Target, DUF960 domain-containing protein: MAFSNTRRRYASFDTVASIPGEVIDAFWFIIDHHLKGVFPLETIINFDLVNSGNLLSIRFSQDNSPTTILVDFGYPFNPEWPLHYRAVDNMGRETIMTAREM

Starting minibinder: MSSEGLLFSGDGRIIKYPGYEFVIQAITRNIAIKLAKKDGKYIVEIYERESEESNKWKFTGYRKEFETKEEASAEFNRLLASL

Here is the predicted structure of the unmutated complex.
């Protein structure tokens, strides 16, 4: 369904200004390896950054689903980062945005 | 077989045990699926809890070991798709 026909991927200005490219790449990694093709995705999905002992974890969720997925990364956590993001699929144009931009 | 339950943090995260190098967990209601690397093997396990308010998870007895991350990820995804 959503995210299954990727044409191009973007990150919003606020996202690029707020977090390193490695963290943006982690959102796409989760989508590509554990989400798309596995179960139905809505056109707007949620990502949250989680501080796990000063290392980064990322939580996926969708508003109308009880399922969450938490993925550990060995990347240092920065407490100055905005914590809440959305991935939005608009007809294959897929964008990471901060939740405050929406 | 172990009779010990796993403890979750207050945010529902499975607490890491010594020797774990990689953890992915999926939770839906009272079922949790974990993919981890421990002692050179990749492990996929299923846990259950009594209610959504509980932070105490019990091992269901389902555990599969794999030599590669790709095999373990495929099993994790298969279980995730069945939720």
């Amino acid at each position: 369904m959503a995210f299954s026909n990727t044409r191009r991927r973007y990150a919003s200005f606020d996202t690029v200004a707020s977090i390193p490219g490695e963290v943006i790449d982690a959102f796409w990694f989760i989508i590509d390896h554990h989400l798309k093709g596995v179960f139905p995705l809505e056109t707007i999905i949620n990502f949250d950054l989680v501080n796990s002992g000063n290392l980064l974890s990322i939580r996926f969720s969708q508003d109308n689903s009880p399922t969450t997925i938490l993925v550990d990364f060995g990347y240092p956590f920065n407490p100055e980062w905005p914590l809440h993001y959305r991935a939005v699929d608009n007809m294959g144009r897929e964008t990471i945005m901060t939740a405050r931009e929406m | 077989m172990s009779s010990e339950g796993l403890l979750f943090s207050g945010d529902g995260r499975i607490i890491k045990y010594p020797g774990y190098e990689f953890v992915i967990q999926a939770i839906t209601r009272n079922i949790a699926i974990k993919l981890a690397k421990k002692d050179g093997k990749y492990i996929v396990e299923i846990y259950e809890r009594e209610s959504e308010e509980s932070n105490k998870w019990k091992f269901t007895g389902y555990r599969k070991e794999f030599e590669t991350k790709e095999e373990a990820s495929a099993e994790f995804n298969r279980l995730l798709a069945s939720l």

All structures, and all judgments of how a change affected binding, were computed rather than measured.

## Design 1

R13S/I27E was predicted to bind more weakly than the starting binder, which remained the parent. Binder R13 had only grazed target S52 and L70, and serine made no lasting contact. E27 kept the backbone hydrogen bond to target T68, but the binder shifted and its T28 lost a hydrogen bond to target T67.

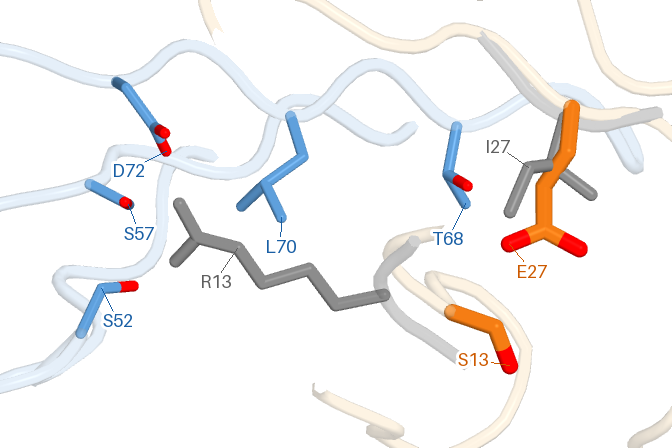
R13S/I27E with target S52, T68 and L70, showing old side chains in gray, new ones in orange and target residues in blue. Dashes in these pictures mark polar contacts in a single prediction; the discussion ignores those that don't recur across predictions.

## Design 2

With S73Y/L80W, predicted binding was far weaker, and the binder could not be placed reliably. In the parent's helix, S73 had brushed target H34, while L80 nestled against target V38, F39 and I69. Tryptophan may have been too bulky for that hydrophobic patch, though the tyrosine could also have interfered.

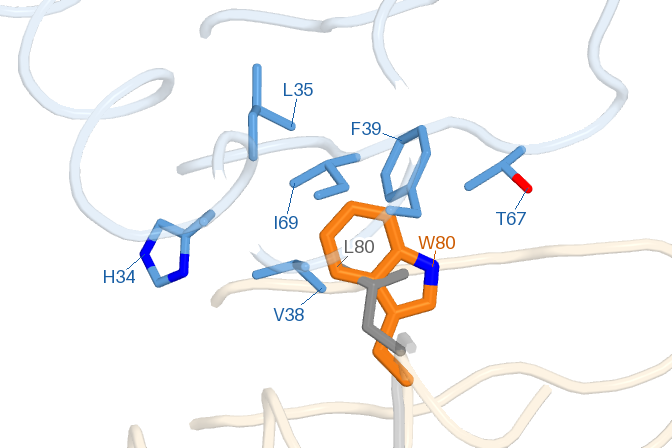
L80W with target V38, F39 and I69.

## Design 3

R13Q/A26S/T28V was predicted to bind much more weakly and gave no dependable complex. Binder R13 and A26 had made only marginal contacts, the latter with target T68 and I69. Serine added polarity there, while valine removed the hydroxyl of T28, which had hydrogen-bonded to target T67. Their effects could not be separated.

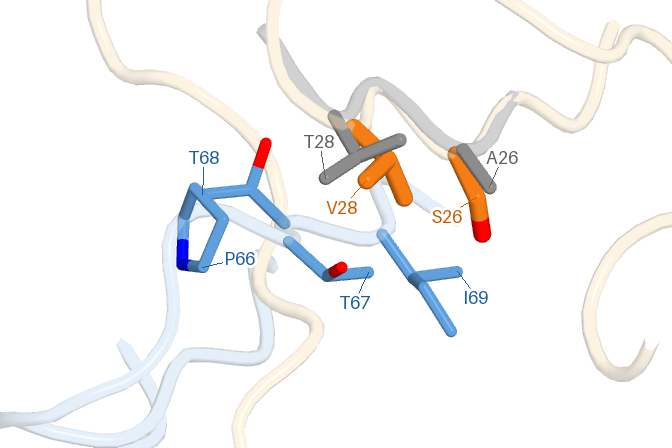
A26S/T28V overlaid on the parent's pose, with target T67, T68 and I69.

## Design 4

R13L/T28V/S73Q also bound far more weakly in the prediction. L13 rested against target L70, V28 met target P66 and T67, and Q73 merely skimmed target H34. The binder moved, however, losing N77's hydrogen bonds to target H33 and H34 and L80's contact with target V38. The new packing apparently could not compensate for the loosened helix.

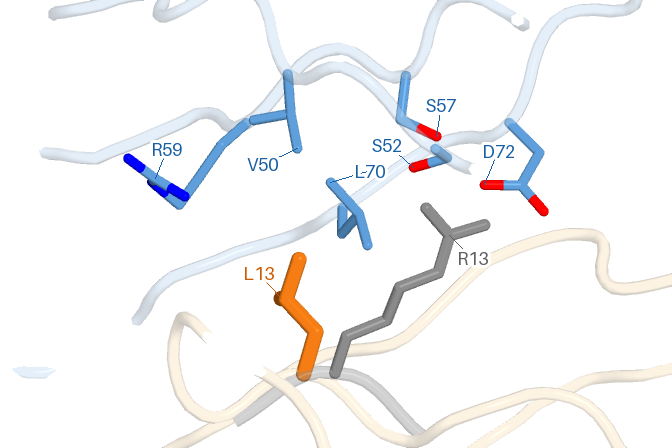
R13L with target S52, L70 and D72.

## Design 5

For K16F/S73A/N77Q, much weaker binding was predicted, with no trustworthy placement. Phenylalanine removed the charge behind binder K16's salt bridge to target D72. Glutamine lengthened the side chain at 77, possibly misaligning the amide that had bonded to target H34 and the H33 backbone.

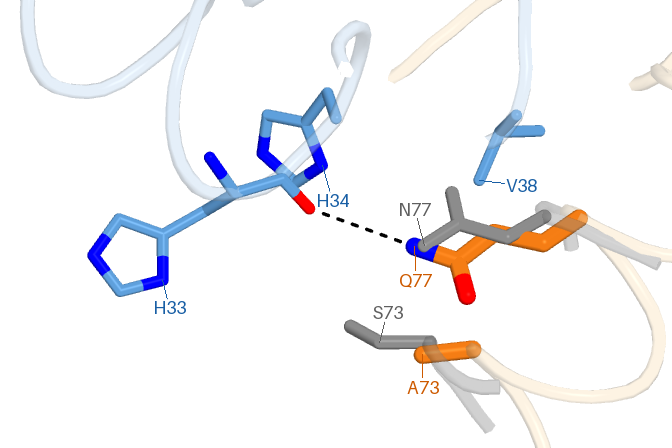
S73A/N77Q with target H33, H34 and V38.

## Design 6

N77I/L80V was predicted to bind far more weakly, and its position on the target was uncertain. Isoleucine could not supply the side-chain hydrogen bonds of binder N77, and valine had less reach toward target V38, F39 and I69. Both replacements were also beta-branched, a shape that helices tend to disfavor.

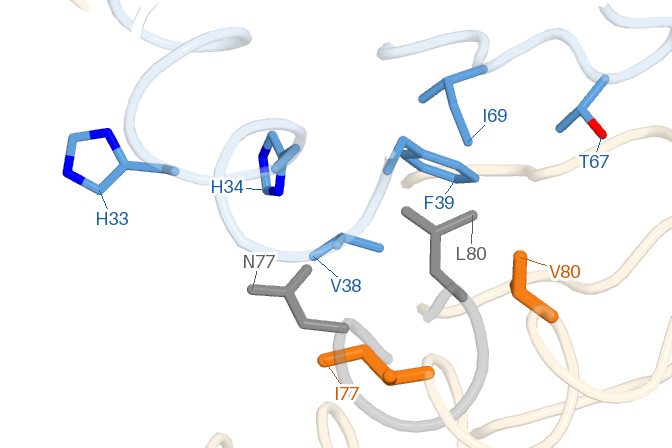
N77I/L80V with target H33, H34, V38 and F39.

## Design 7

Q25E/F76V sharply weakened predicted binding and left no convincing complex. Binder Q25, on the edge strand, had lain against target L70 and bonded to its backbone, while helix residue F76 leaned on target H34. A charge beside leucine or the loss of the aromatic ring could have been responsible.

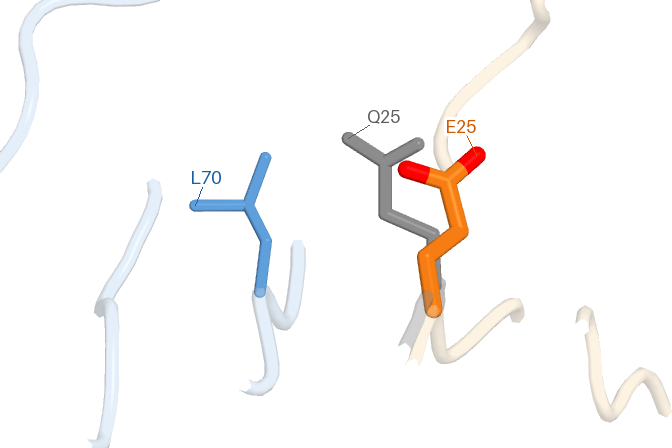
Q25E with target L70.

## Design 8

R13A/F76L/N77D was expected to bind much more weakly, and no reliable arrangement emerged. Besides trimming binder R13 and F76, it replaced N77's amide with a carboxylate. Aspartate's charged side chain cannot donate hydrogen bonds, so it may have been a poor partner for the target H33 backbone.

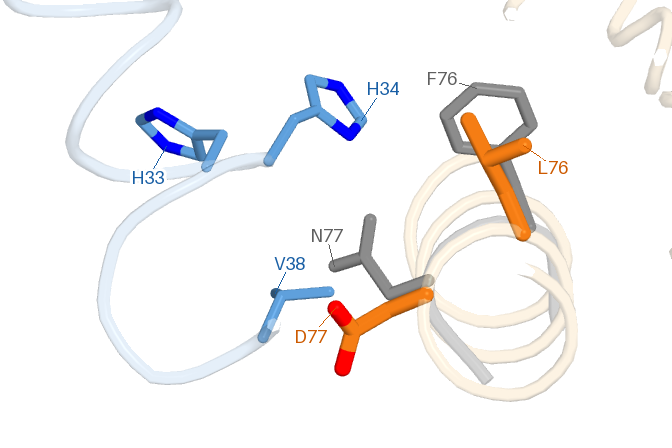
F76L/N77D overlaid on the parent's pose, with target H33, H34 and V38.

## Design 9

G5L/T28V was predicted to bind more tightly and became the parent. Binder loop position 5 had no stable target contact before or after, and V28 kept the packing against target T67 without threonine's hydrogen bond. Along the strand, F22 gained contact with target L70, and I24 with target I69, which binder L80 no longer reached. Binder R13 now formed the salt bridge to target D72 in place of K16.

Better strand packing may explain the gain, though neither change could be credited alone. V28 was evidently tolerable here, casting suspicion on its companions in designs 3 and 4.

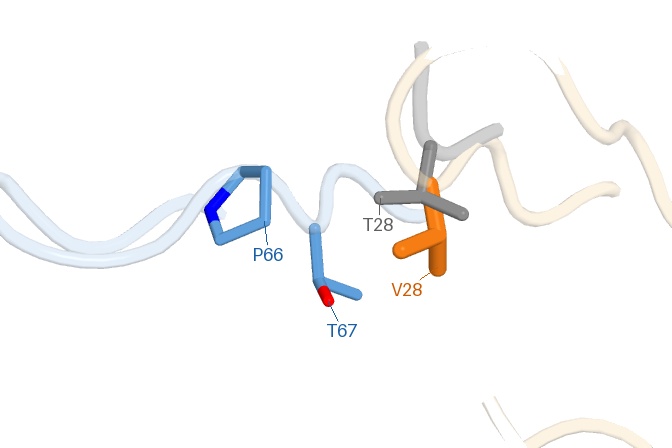
T28V with target P66 and T67.

## Design 10

Against the new parent, I24L/I27A was predicted to bind far more weakly, with no settled pose. Binder I24 had fitted against target H34, I69 and V71, and I27 had paired with the target T68 backbone. Removing both beta-branched residues may have disturbed that fit or destabilized the strand.

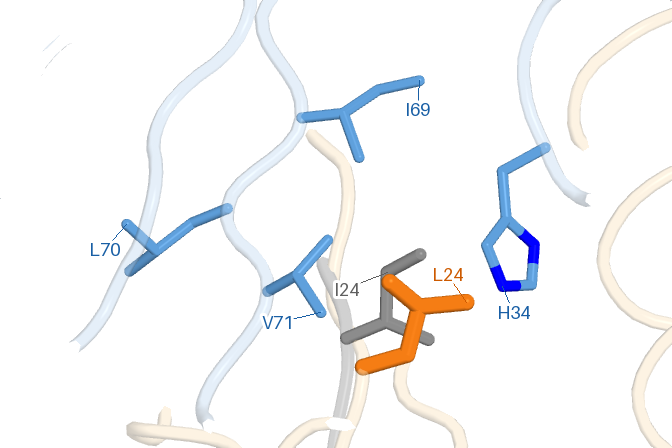
I24L with target H34, I69 and V71.

## Design 11

R13W/A81L lowered predicted affinity greatly. Binder R13 had hydrogen-bonded to target S52 and paired with target D72, whereas tryptophan found no steady partner. L81 only grazed target V38, where alanine had packed. Binder K16 recovered its salt bridge, but N77 lost its hold on target H33 and H34.

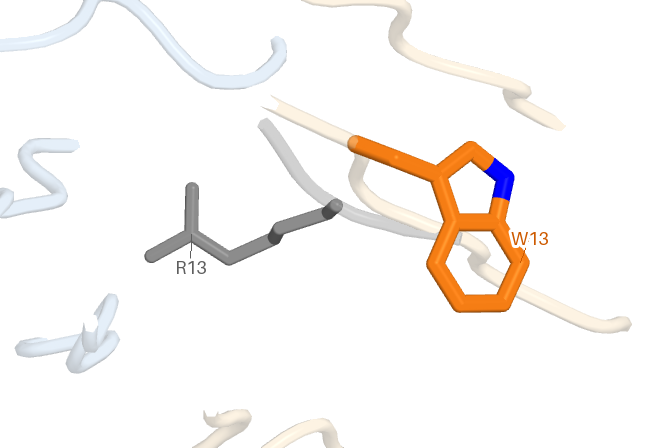
R13W, with the parent binder overlaid on the new pose.

## Design 12

V23M/I24V/I27E was predicted to bind more weakly. Backbone bonds to target D72 and T68 survived, but the shorter V24 reached only target V71, giving up H34 and I69. Binder F76 took over from N77 in packing against target H34. The reduced reach at 24 was a plausible cause, although I27E had also accompanied the decline in design 1.

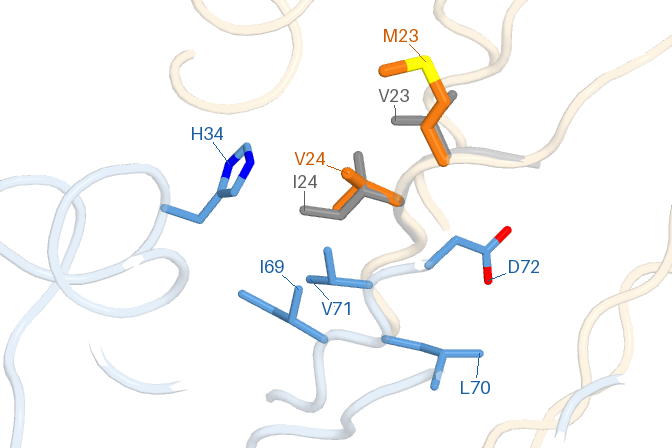
V23M/I24V with target H34, I69, V71 and D72.

## Design 13

Modelled binding was far weaker for G12L/Q25F/R29L, whose placement was unresolved. Binder G12 and Q25 had both lain by target L70, so larger side chains may have crowded the strand pairing. The design also replaced R29, the loop residue that had rested on target P66.

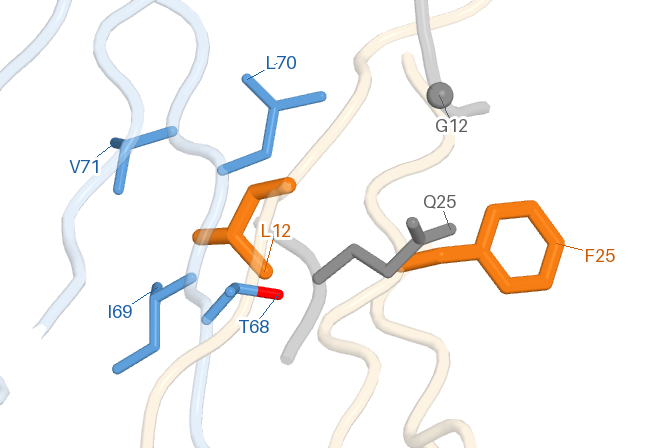
G12L/Q25F overlaid on the parent's pose, with target T68 through V71.

## Design 14

I24W/A26S was predicted to bind much more weakly and could not be positioned with confidence. Tryptophan may have overfilled the space by target H34, I69 and V71. Serine at binder position 26, as in design 3, put a hydroxyl near target I69 and may have contributed.

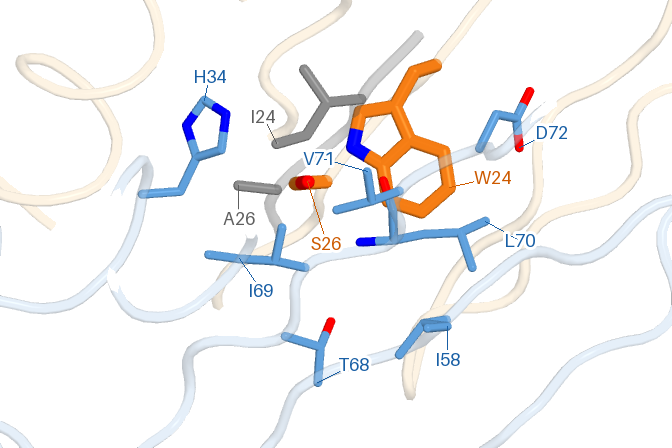
I24W/A26S overlaid on the parent's pose, with target H34, I69 and V71.

## Design 15

V23F/Q25E bound more weakly in the prediction. Both positions retained their backbone hydrogen bonds, to target D72 and L70 respectively, but neighboring binder F22 lost its packing against target L70. Strand pairing alone seemed insufficient to preserve predicted affinity.

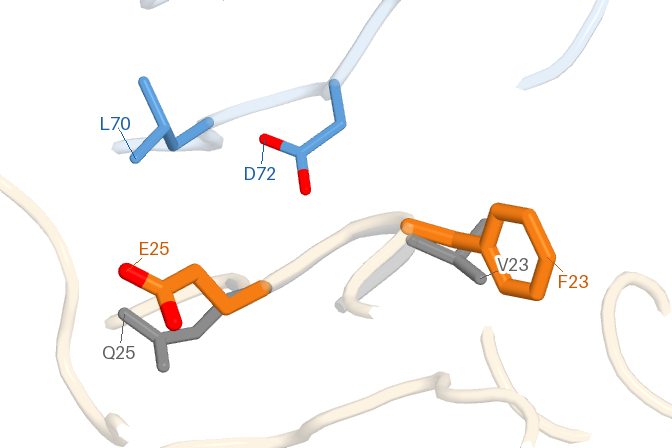
V23F/Q25E with target L70 and D72.

## Design 16

K16N/K41I/F59L was predicted to bind more tightly and was carried forward. Binder positions 16 and 59 lay in loops and 41 in the third strand, none in steady contact with the target before or after. The contacts did not explain the gain; an effect on the binder's own fold was possible.

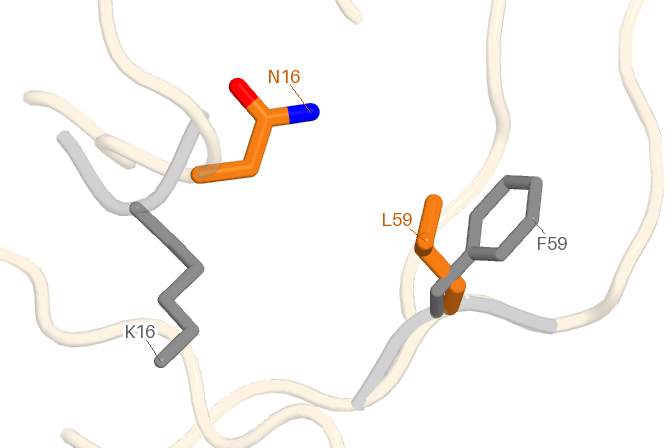
K16N/F59L, with no target residue near enough to be drawn.

## Design 17

A26I/R29K was predicted to bind far more weakly than its parent and yielded no credible complex. Binder A26 had lightly touched target T68 and I69, perhaps with too little room for isoleucine. Lysine kept R29's charge but may not have reproduced its packing against target P66.

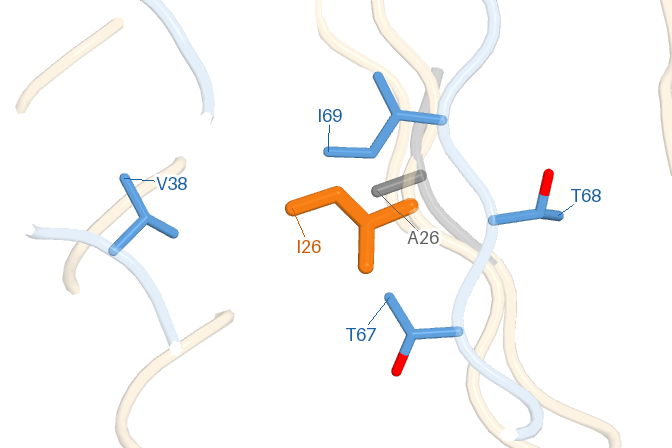
A26I with target V38, T67, T68 and I69.

## What the predictions favored

The best was design 16, which carried G5L/K16N/T28V/K41I/F59L and was predicted to bind far more tightly than the start.

Final sequence: MSSELLLFSGDGRIINYPGYEFVIQAIVRNIAIKLAKKDGIYIVEIYERESEESNKWKLTGYRKEFETKEEASAEFNRLLASL

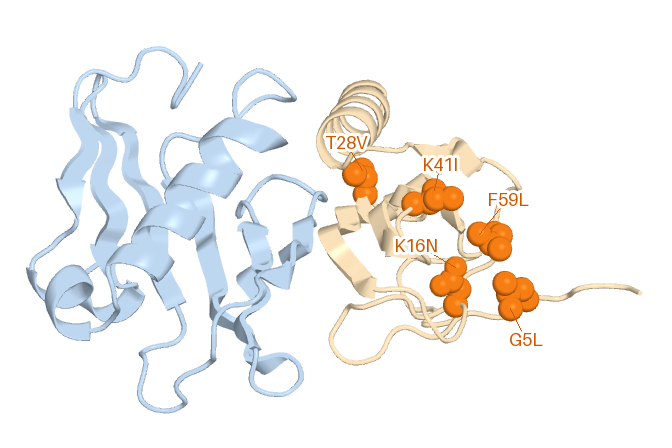
The final complex, with the target in pale blue, the binder in pale orange and side chains that differ from the start as orange spheres.

The predictions favored a binder strand whose V23, Q25 and I27 paired backbone to backbone with target D72, L70 and T68. Hydrophobic side chains supported it: isoleucine at 24 against target H34, I69 and V71, phenylalanine at 22 against target L70 and D72, and valine at 28 against target T67. Arginines flanked the strand, with R29 on target P66, and R13 hydrogen-bonding to target S52 and S57 and forming a salt bridge with D72.

On the binder helix, the favored set was a short amide at 77 for target H33 and H34, leucine at 80 for target V38 and F39, and a small alanine at 81 beside target V38.

The predictions argued against resizing binder positions 24 or 80, enlarging 26, placing glutamate at 25 or 27, and replacing R13 or N77. Every design combined several changes, so these preferences for individual positions remained inferences.